Biochemist: The target is the ribosomal protein S18 acetylase RimI-like enzyme from Kribbella.

Target sequence: MEDVHLRPATAADDEFLYDLHRRTLGDVIEATWGPWDDDVQREFHRKWFAPETVEIVFVGGRPAGMVQAAMTDATTFYISRIEIAPEVQGGGVGTALLRGLLDRARASGANAVELHVLQLNRARHLYERLGFRVANVEPPKLRMRLAL

Starting minibinder: MKKLTPEEKRRVEEEAKAVAAELFRAADEGAPEEEFQRLRAKLAEVFSKNGQGPLAYVAHQLEPPKPGTTVAEYRELVEDQLEFMLKLLRKQ

Structural biologist: All structures and outcomes here are computed predictions, untested by experiment.

Biochemist: With the starting binder as the baseline, what does P67S do?

Structural biologist: Predicted binding is essentially unchanged. This loop proline only grazes the target's T72, and serine makes no lasting contact, so there seems little to lose. The baseline keeps proline.

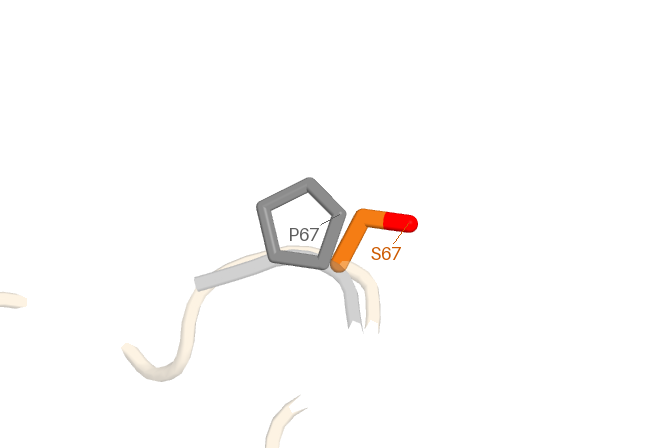
P67S, with the old side chain gray and the new one orange; target residues, blue in close-ups, are too distant to appear here. Throughout, dashed lines are the polar contacts of just the one model drawn; the text follows the consensus of the predictions, so the two can differ.

Biochemist: What about A41T/A56F, in helices 2 and 3?

Structural biologist: Predicted binding is far weaker, so neither is kept. A41 has no stable target contact, while A56 just brushes the target's W33. With both mutations, the binder cannot be placed reliably. Phenylalanine may be too bulky there, but this pair alone cannot assign the blame.

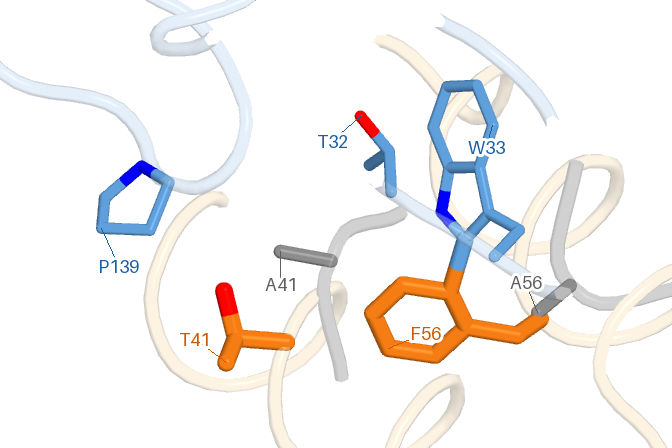
A41T/A56F, with target residues T32, W33 and P139.

Biochemist: How does H60W fare, in helix 3?

Structural biologist: It is predicted to be harmful, and histidine stays. H60 rests against the target's W33 and P140; tryptophan still meets W33 but trades P140 for K141. The larger ring may fit that space less well.

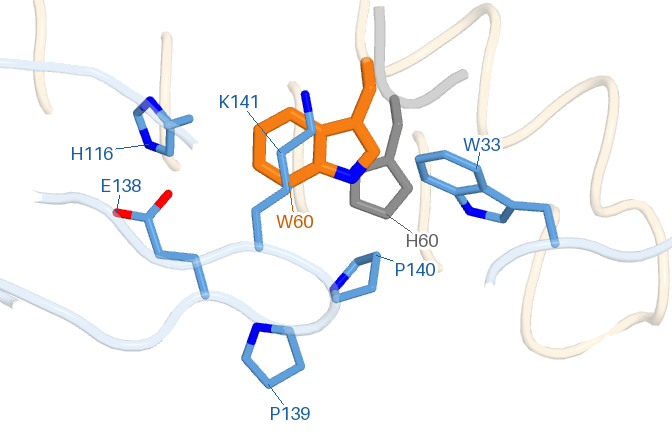
H60W, with target residues including W33, P140 and K141.

Biochemist: And L88F, in helix 4?

Structural biologist: Predicted binding is much stronger, making this the new baseline. Leucine touches the target's V40, whereas phenylalanine also reaches D39 and E43, probably covering more of that helix's nonpolar atoms. Nearby, binder K87 gains a salt bridge to target E43, while binder F84 loses contact with target K47.

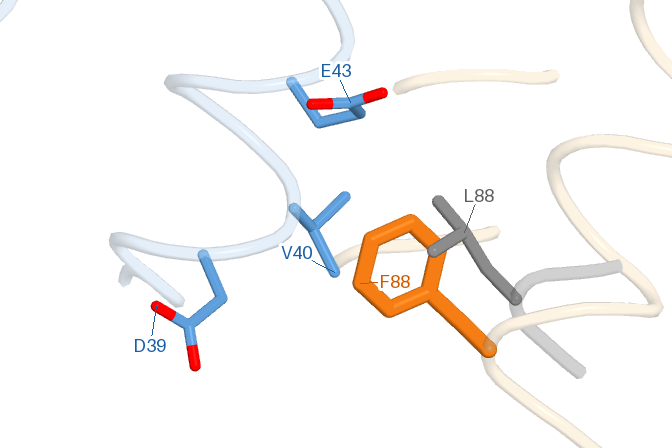
L88F beside the target's D39, V40 and E43.

Biochemist: With F88 in place, what happens with A56Y?

Structural biologist: It is predicted to be very harmful and is dropped. Alanine lightly touches the target's W33, and with tyrosine no dependable binding arrangement emerges. Both variants with an aromatic ring here fare badly, suggesting that room is limited.

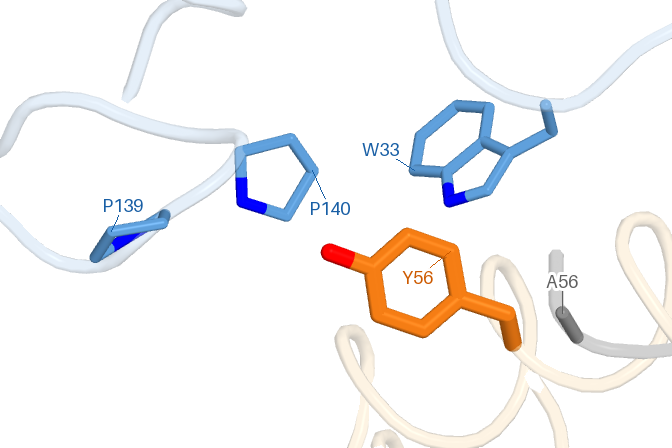
A56Y, with target residues W33, P139 and P140.

Biochemist: What does F84E do in helix 4?

Structural biologist: Predicted binding becomes far weaker, so F84 stays. Its ring lies against the target's V40, E43, F44 and W48. Glutamate retains F44 and W48 and forms a salt bridge with target K47, but brings negative charge close to E43. The binder's K87 also loses its bridge to E43, among other shifts. A charge seems a poor substitute for a ring on this partly hydrophobic patch.

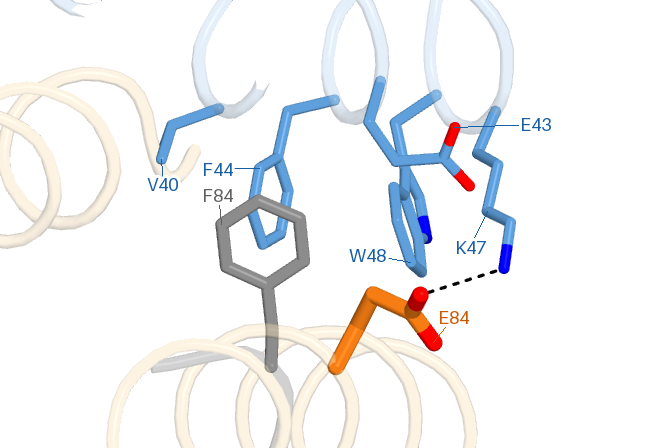
F84E amid the target's V40, E43, F44, K47 and W48.

Biochemist: And F84I, at the same position?

Structural biologist: That is also predicted to be very harmful, and the baseline stands. Isoleucine contacts the target's E43, F44, K47 and W48 but misses V40. Hydrophobicity alone appears insufficient; the ring's reach and flat shape probably matter.

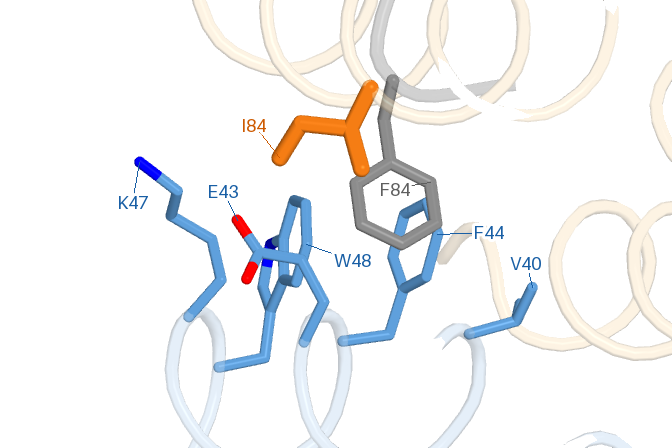
F84I, with target residues V40, E43, F44, K47 and W48.

Biochemist: What comes of Q37K/H60D, in helices 2 and 3?

Structural biologist: Predicted binding stays about level, and neither is adopted. Lysine turns glutamine's contact with target E138 into a salt bridge. Aspartate keeps histidine's contact with target W33, loses P140 and pairs with K141. The new attractions may only repay the cost of stripping water from the charges.

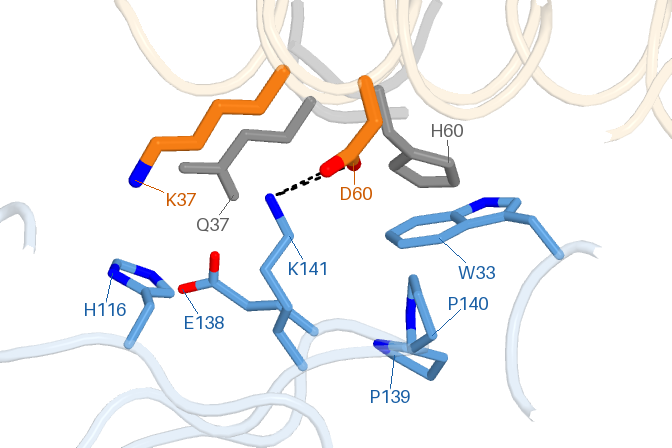
Q37K/H60D, with target residues including W33, E138, P140 and K141.

Biochemist: How about Y57M, in helix 3?

Structural biologist: It is predicted to be harmless, with no gain, so the baseline is unchanged. Tyrosine hydrogen-bonds to the target's H21 and touches I29, W33 and Q41. Methionine keeps only W33 and Q41, which suggests those contacts suffice.

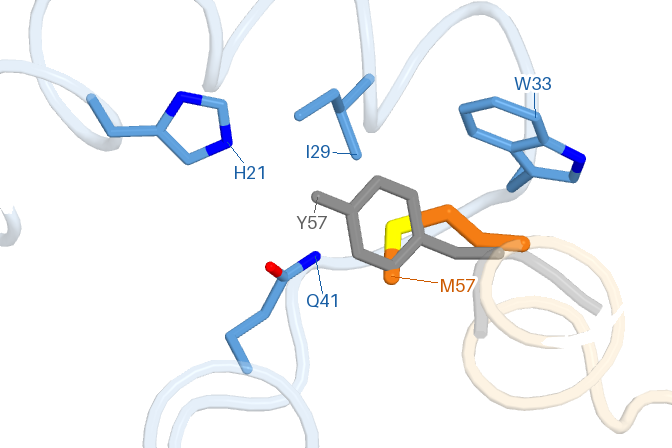
Y57M near the target's H21, I29, W33 and Q41.

Biochemist: What is the effect of Q81Y, in helix 4?

Structural biologist: Predicted binding is stronger, and Y81 joins the baseline. Glutamine lies against the target's W48; tyrosine meets both W48 and F44. An aromatic ring plausibly suits these aromatic neighbours.

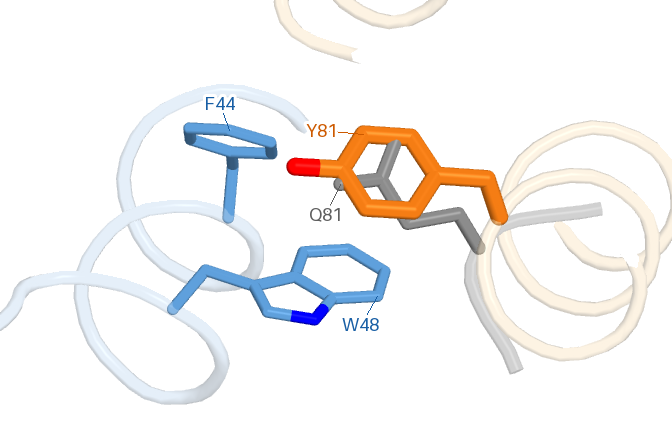
Q81Y beside the target's F44 and W48.

Biochemist: What if that position then changes again, with Y81V?

Structural biologist: Predicted binding is about the same, and tyrosine is retained. Valine keeps the target's W48 but loses F44, so reaching F44 cannot by itself explain tyrosine's advantage over glutamine. More nonpolar surface against W48 would fit both results.

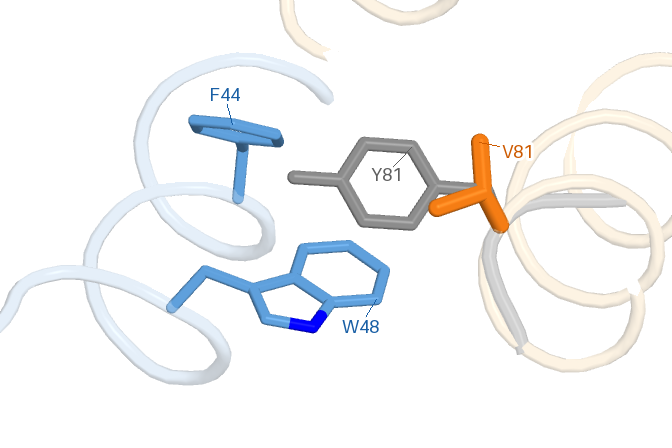
Y81V, with target residues F44 and W48.

Biochemist: How does P54D/F84K do, in helices 3 and 4?

Structural biologist: The pair is predicted to be severely harmful and is discarded. In the baseline, P54 sits against the target's D37 and V40, and F84 covers the patch around target F44. The variant has no trustworthy placement from which to read contacts. Losing the ring is a plausible cause, though either mutation could contribute.

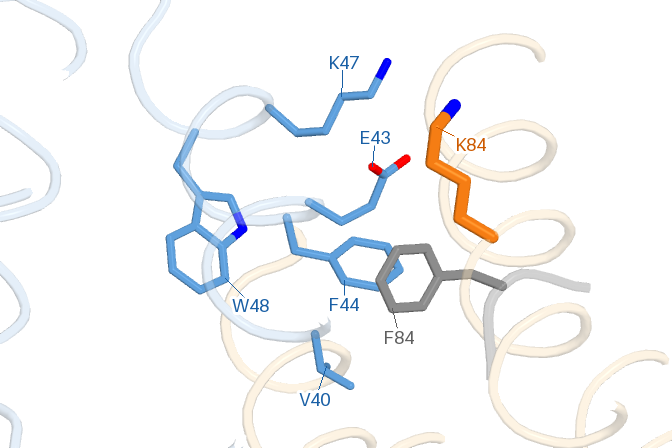
F84K, with target residues V40, E43, F44, K47 and W48.

Biochemist: And K87N, in helix 4?

Structural biologist: There is no real change in predicted binding, and lysine stays. Asparagine gives up the salt bridge to target E43 without a stable replacement, so that bridge seems dispensable.

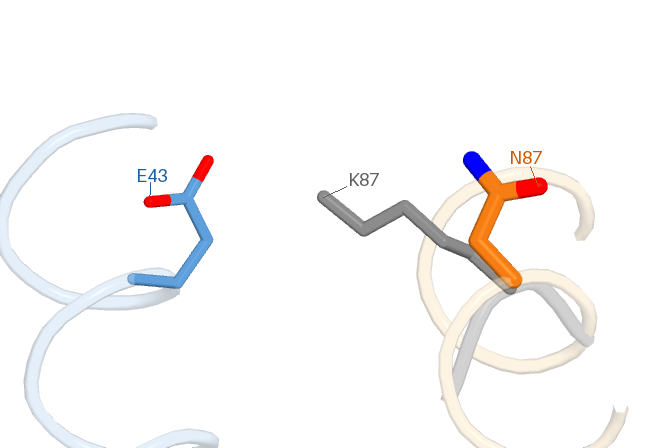
K87N and the target's E43.

Biochemist: What about L77V, in the same helix?

Structural biologist: It is predicted to be harmless but is not carried forward. Leucine only skims the target's W48, and the shorter valine has no persistent contact. The position looks peripheral.

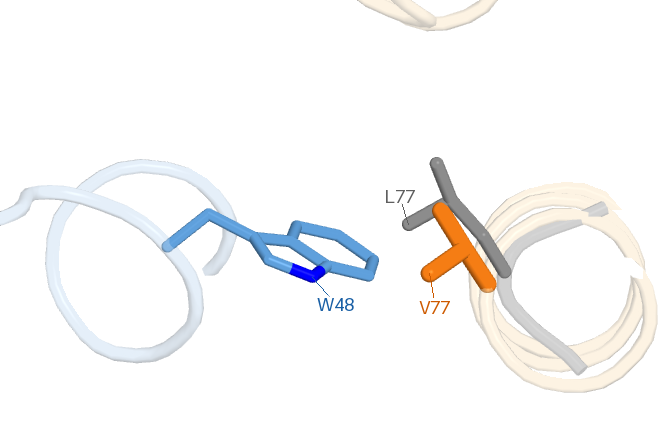
L77V and the target's W48.

Biochemist: Staying in helix 4, what does D80E do?

Structural biologist: Predicted binding holds steady, as does the baseline. Both acidic side chains make only glancing contact with the target's W48, so the extra length apparently adds nothing.

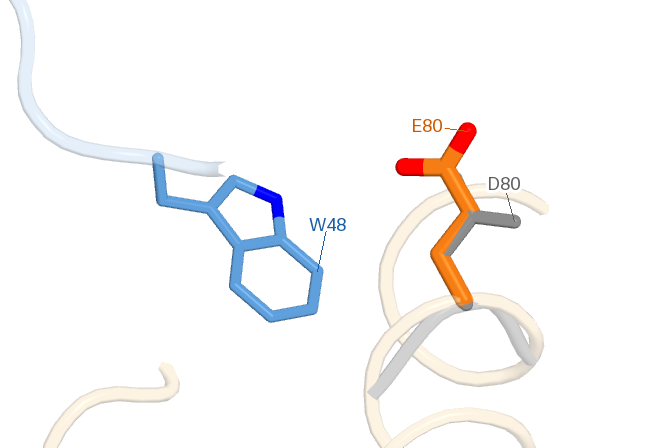
D80E near the target's W48.

Biochemist: What happens with P54D alone?

Structural biologist: Predicted binding is weaker, so proline remains. Aspartate preserves the contacts with target D37 and V40, adds W36 and hydrogen-bonds to D37's backbone. However, it also puts negative charge beside that acidic residue. Repulsion, or the loss of proline's rigidity, may outweigh the additions.

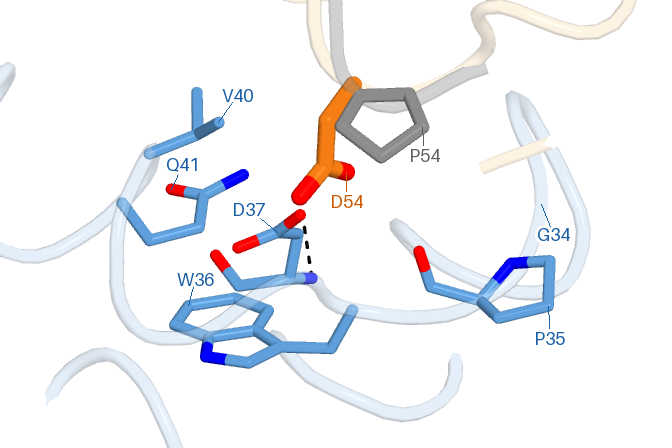
P54D, with target residues including W36, D37 and V40.

Biochemist: How does Q37I/Y57M compare?

Structural biologist: It is predicted to be helpful, and both mutations enter the baseline. Isoleucine stays against target E138 without the hydrogen bond that glutamine makes, and binder R40 gains a salt bridge to E138. Methionine keeps the target's W33 and Q41 but loses I29. Y57M alone is neutral on an earlier baseline, which hints at a role for I37, but no variant isolates it.

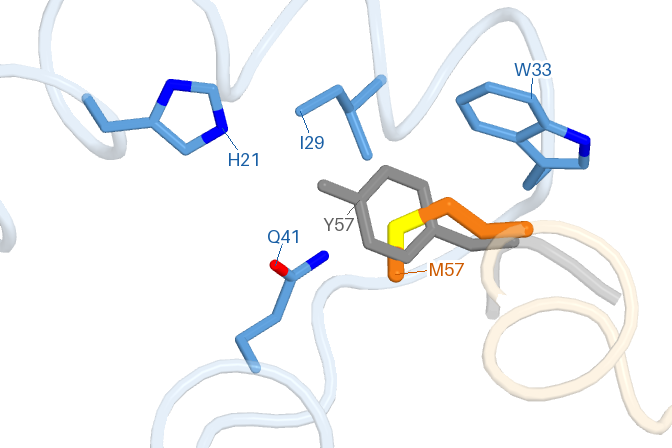
Y57M, with target residues H21, I29, W33 and Q41.

Biochemist: What about L55F/F84V, in helices 3 and 4?

Structural biologist: Predicted binding is much weaker, and both are rejected. At position 55, phenylalanine adds target F44 to leucine's contact with V40. At 84, valine loses the target's V40 and W48. Elsewhere, binder V58 and L62 pick up W48, while binder Q61 loses F44. The result fits the other F84 replacements, although L55F may share responsibility.

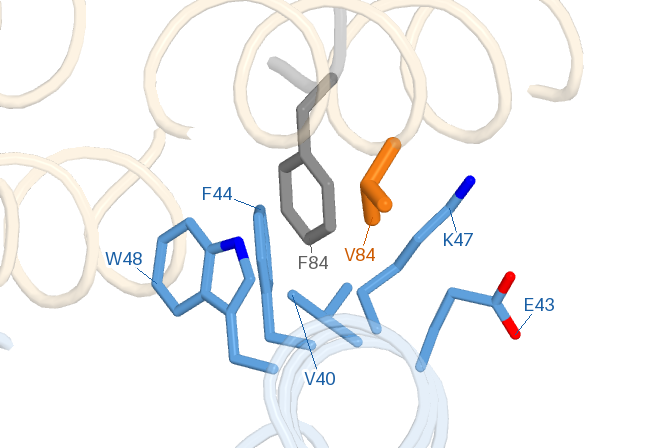
F84V amid the target's V40, E43, F44, K47 and W48.

Biochemist: And K17R/M57Y, in helices 1 and 3?

Structural biologist: The pair is predicted to be harmless, leaving the baseline as it is. Neither lysine nor arginine at 17 engages the target consistently. Tyrosine regains target I29 alongside W33 and Q41, again suggesting that either side chain serves at 57.

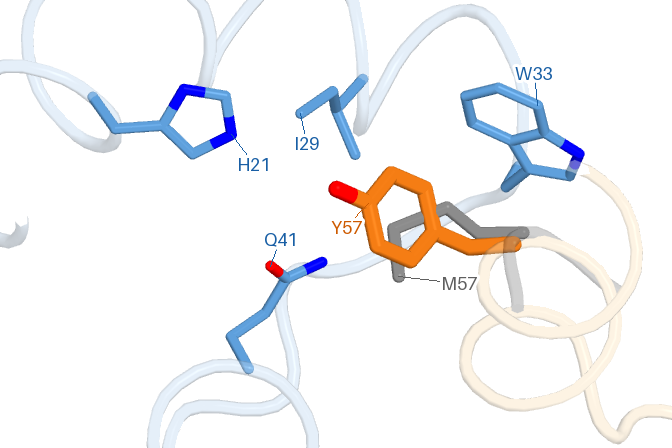
M57Y near the target's H21, I29, W33 and Q41.

Biochemist: Which design comes out best overall?

Structural biologist: The one carrying Q37I/Y57M/Q81Y/L88F. Its predicted binding is far stronger than the starting binder's, and its interface is modelled with confidence.

Final sequence: MKKLTPEEKRRVEEEAKAVAAELFRAADEGAPEEEFIRLRAKLAEVFSKNGQGPLAMVAHQLEPPKPGTTVAEYRELVEDYLEFMLKFLRKQ

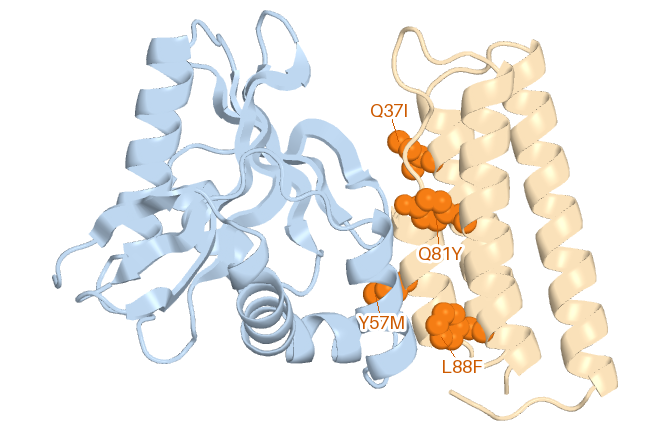
The whole final complex, with the target pale blue, the binder pale orange and side chains that differ from the start as orange spheres.

Biochemist: So what does this target want from a binder?

Structural biologist: The predictions favor broad nonpolar coverage of the target helix bearing V40, F44 and W48. On the binder, that means phenylalanine at 84 and 88, with tyrosine or valine at 81. Position 84 looks especially demanding, since every variant replacing it has far weaker predicted binding.

Around the target's W33, they favor a small alanine at binder position 56, methionine or tyrosine at 57, and histidine over tryptophan at 60. Beside target E138, the preferred design has I37, introduced together with M57, and a salt bridge from binder R40.

They argue against bulky rings at binder position 56, aspartate in place of proline at 54, and charged or smaller aliphatic side chains at 84. Extra salt bridges alone do not reliably strengthen predicted binding; well-fitted nonpolar side chains appear to matter more.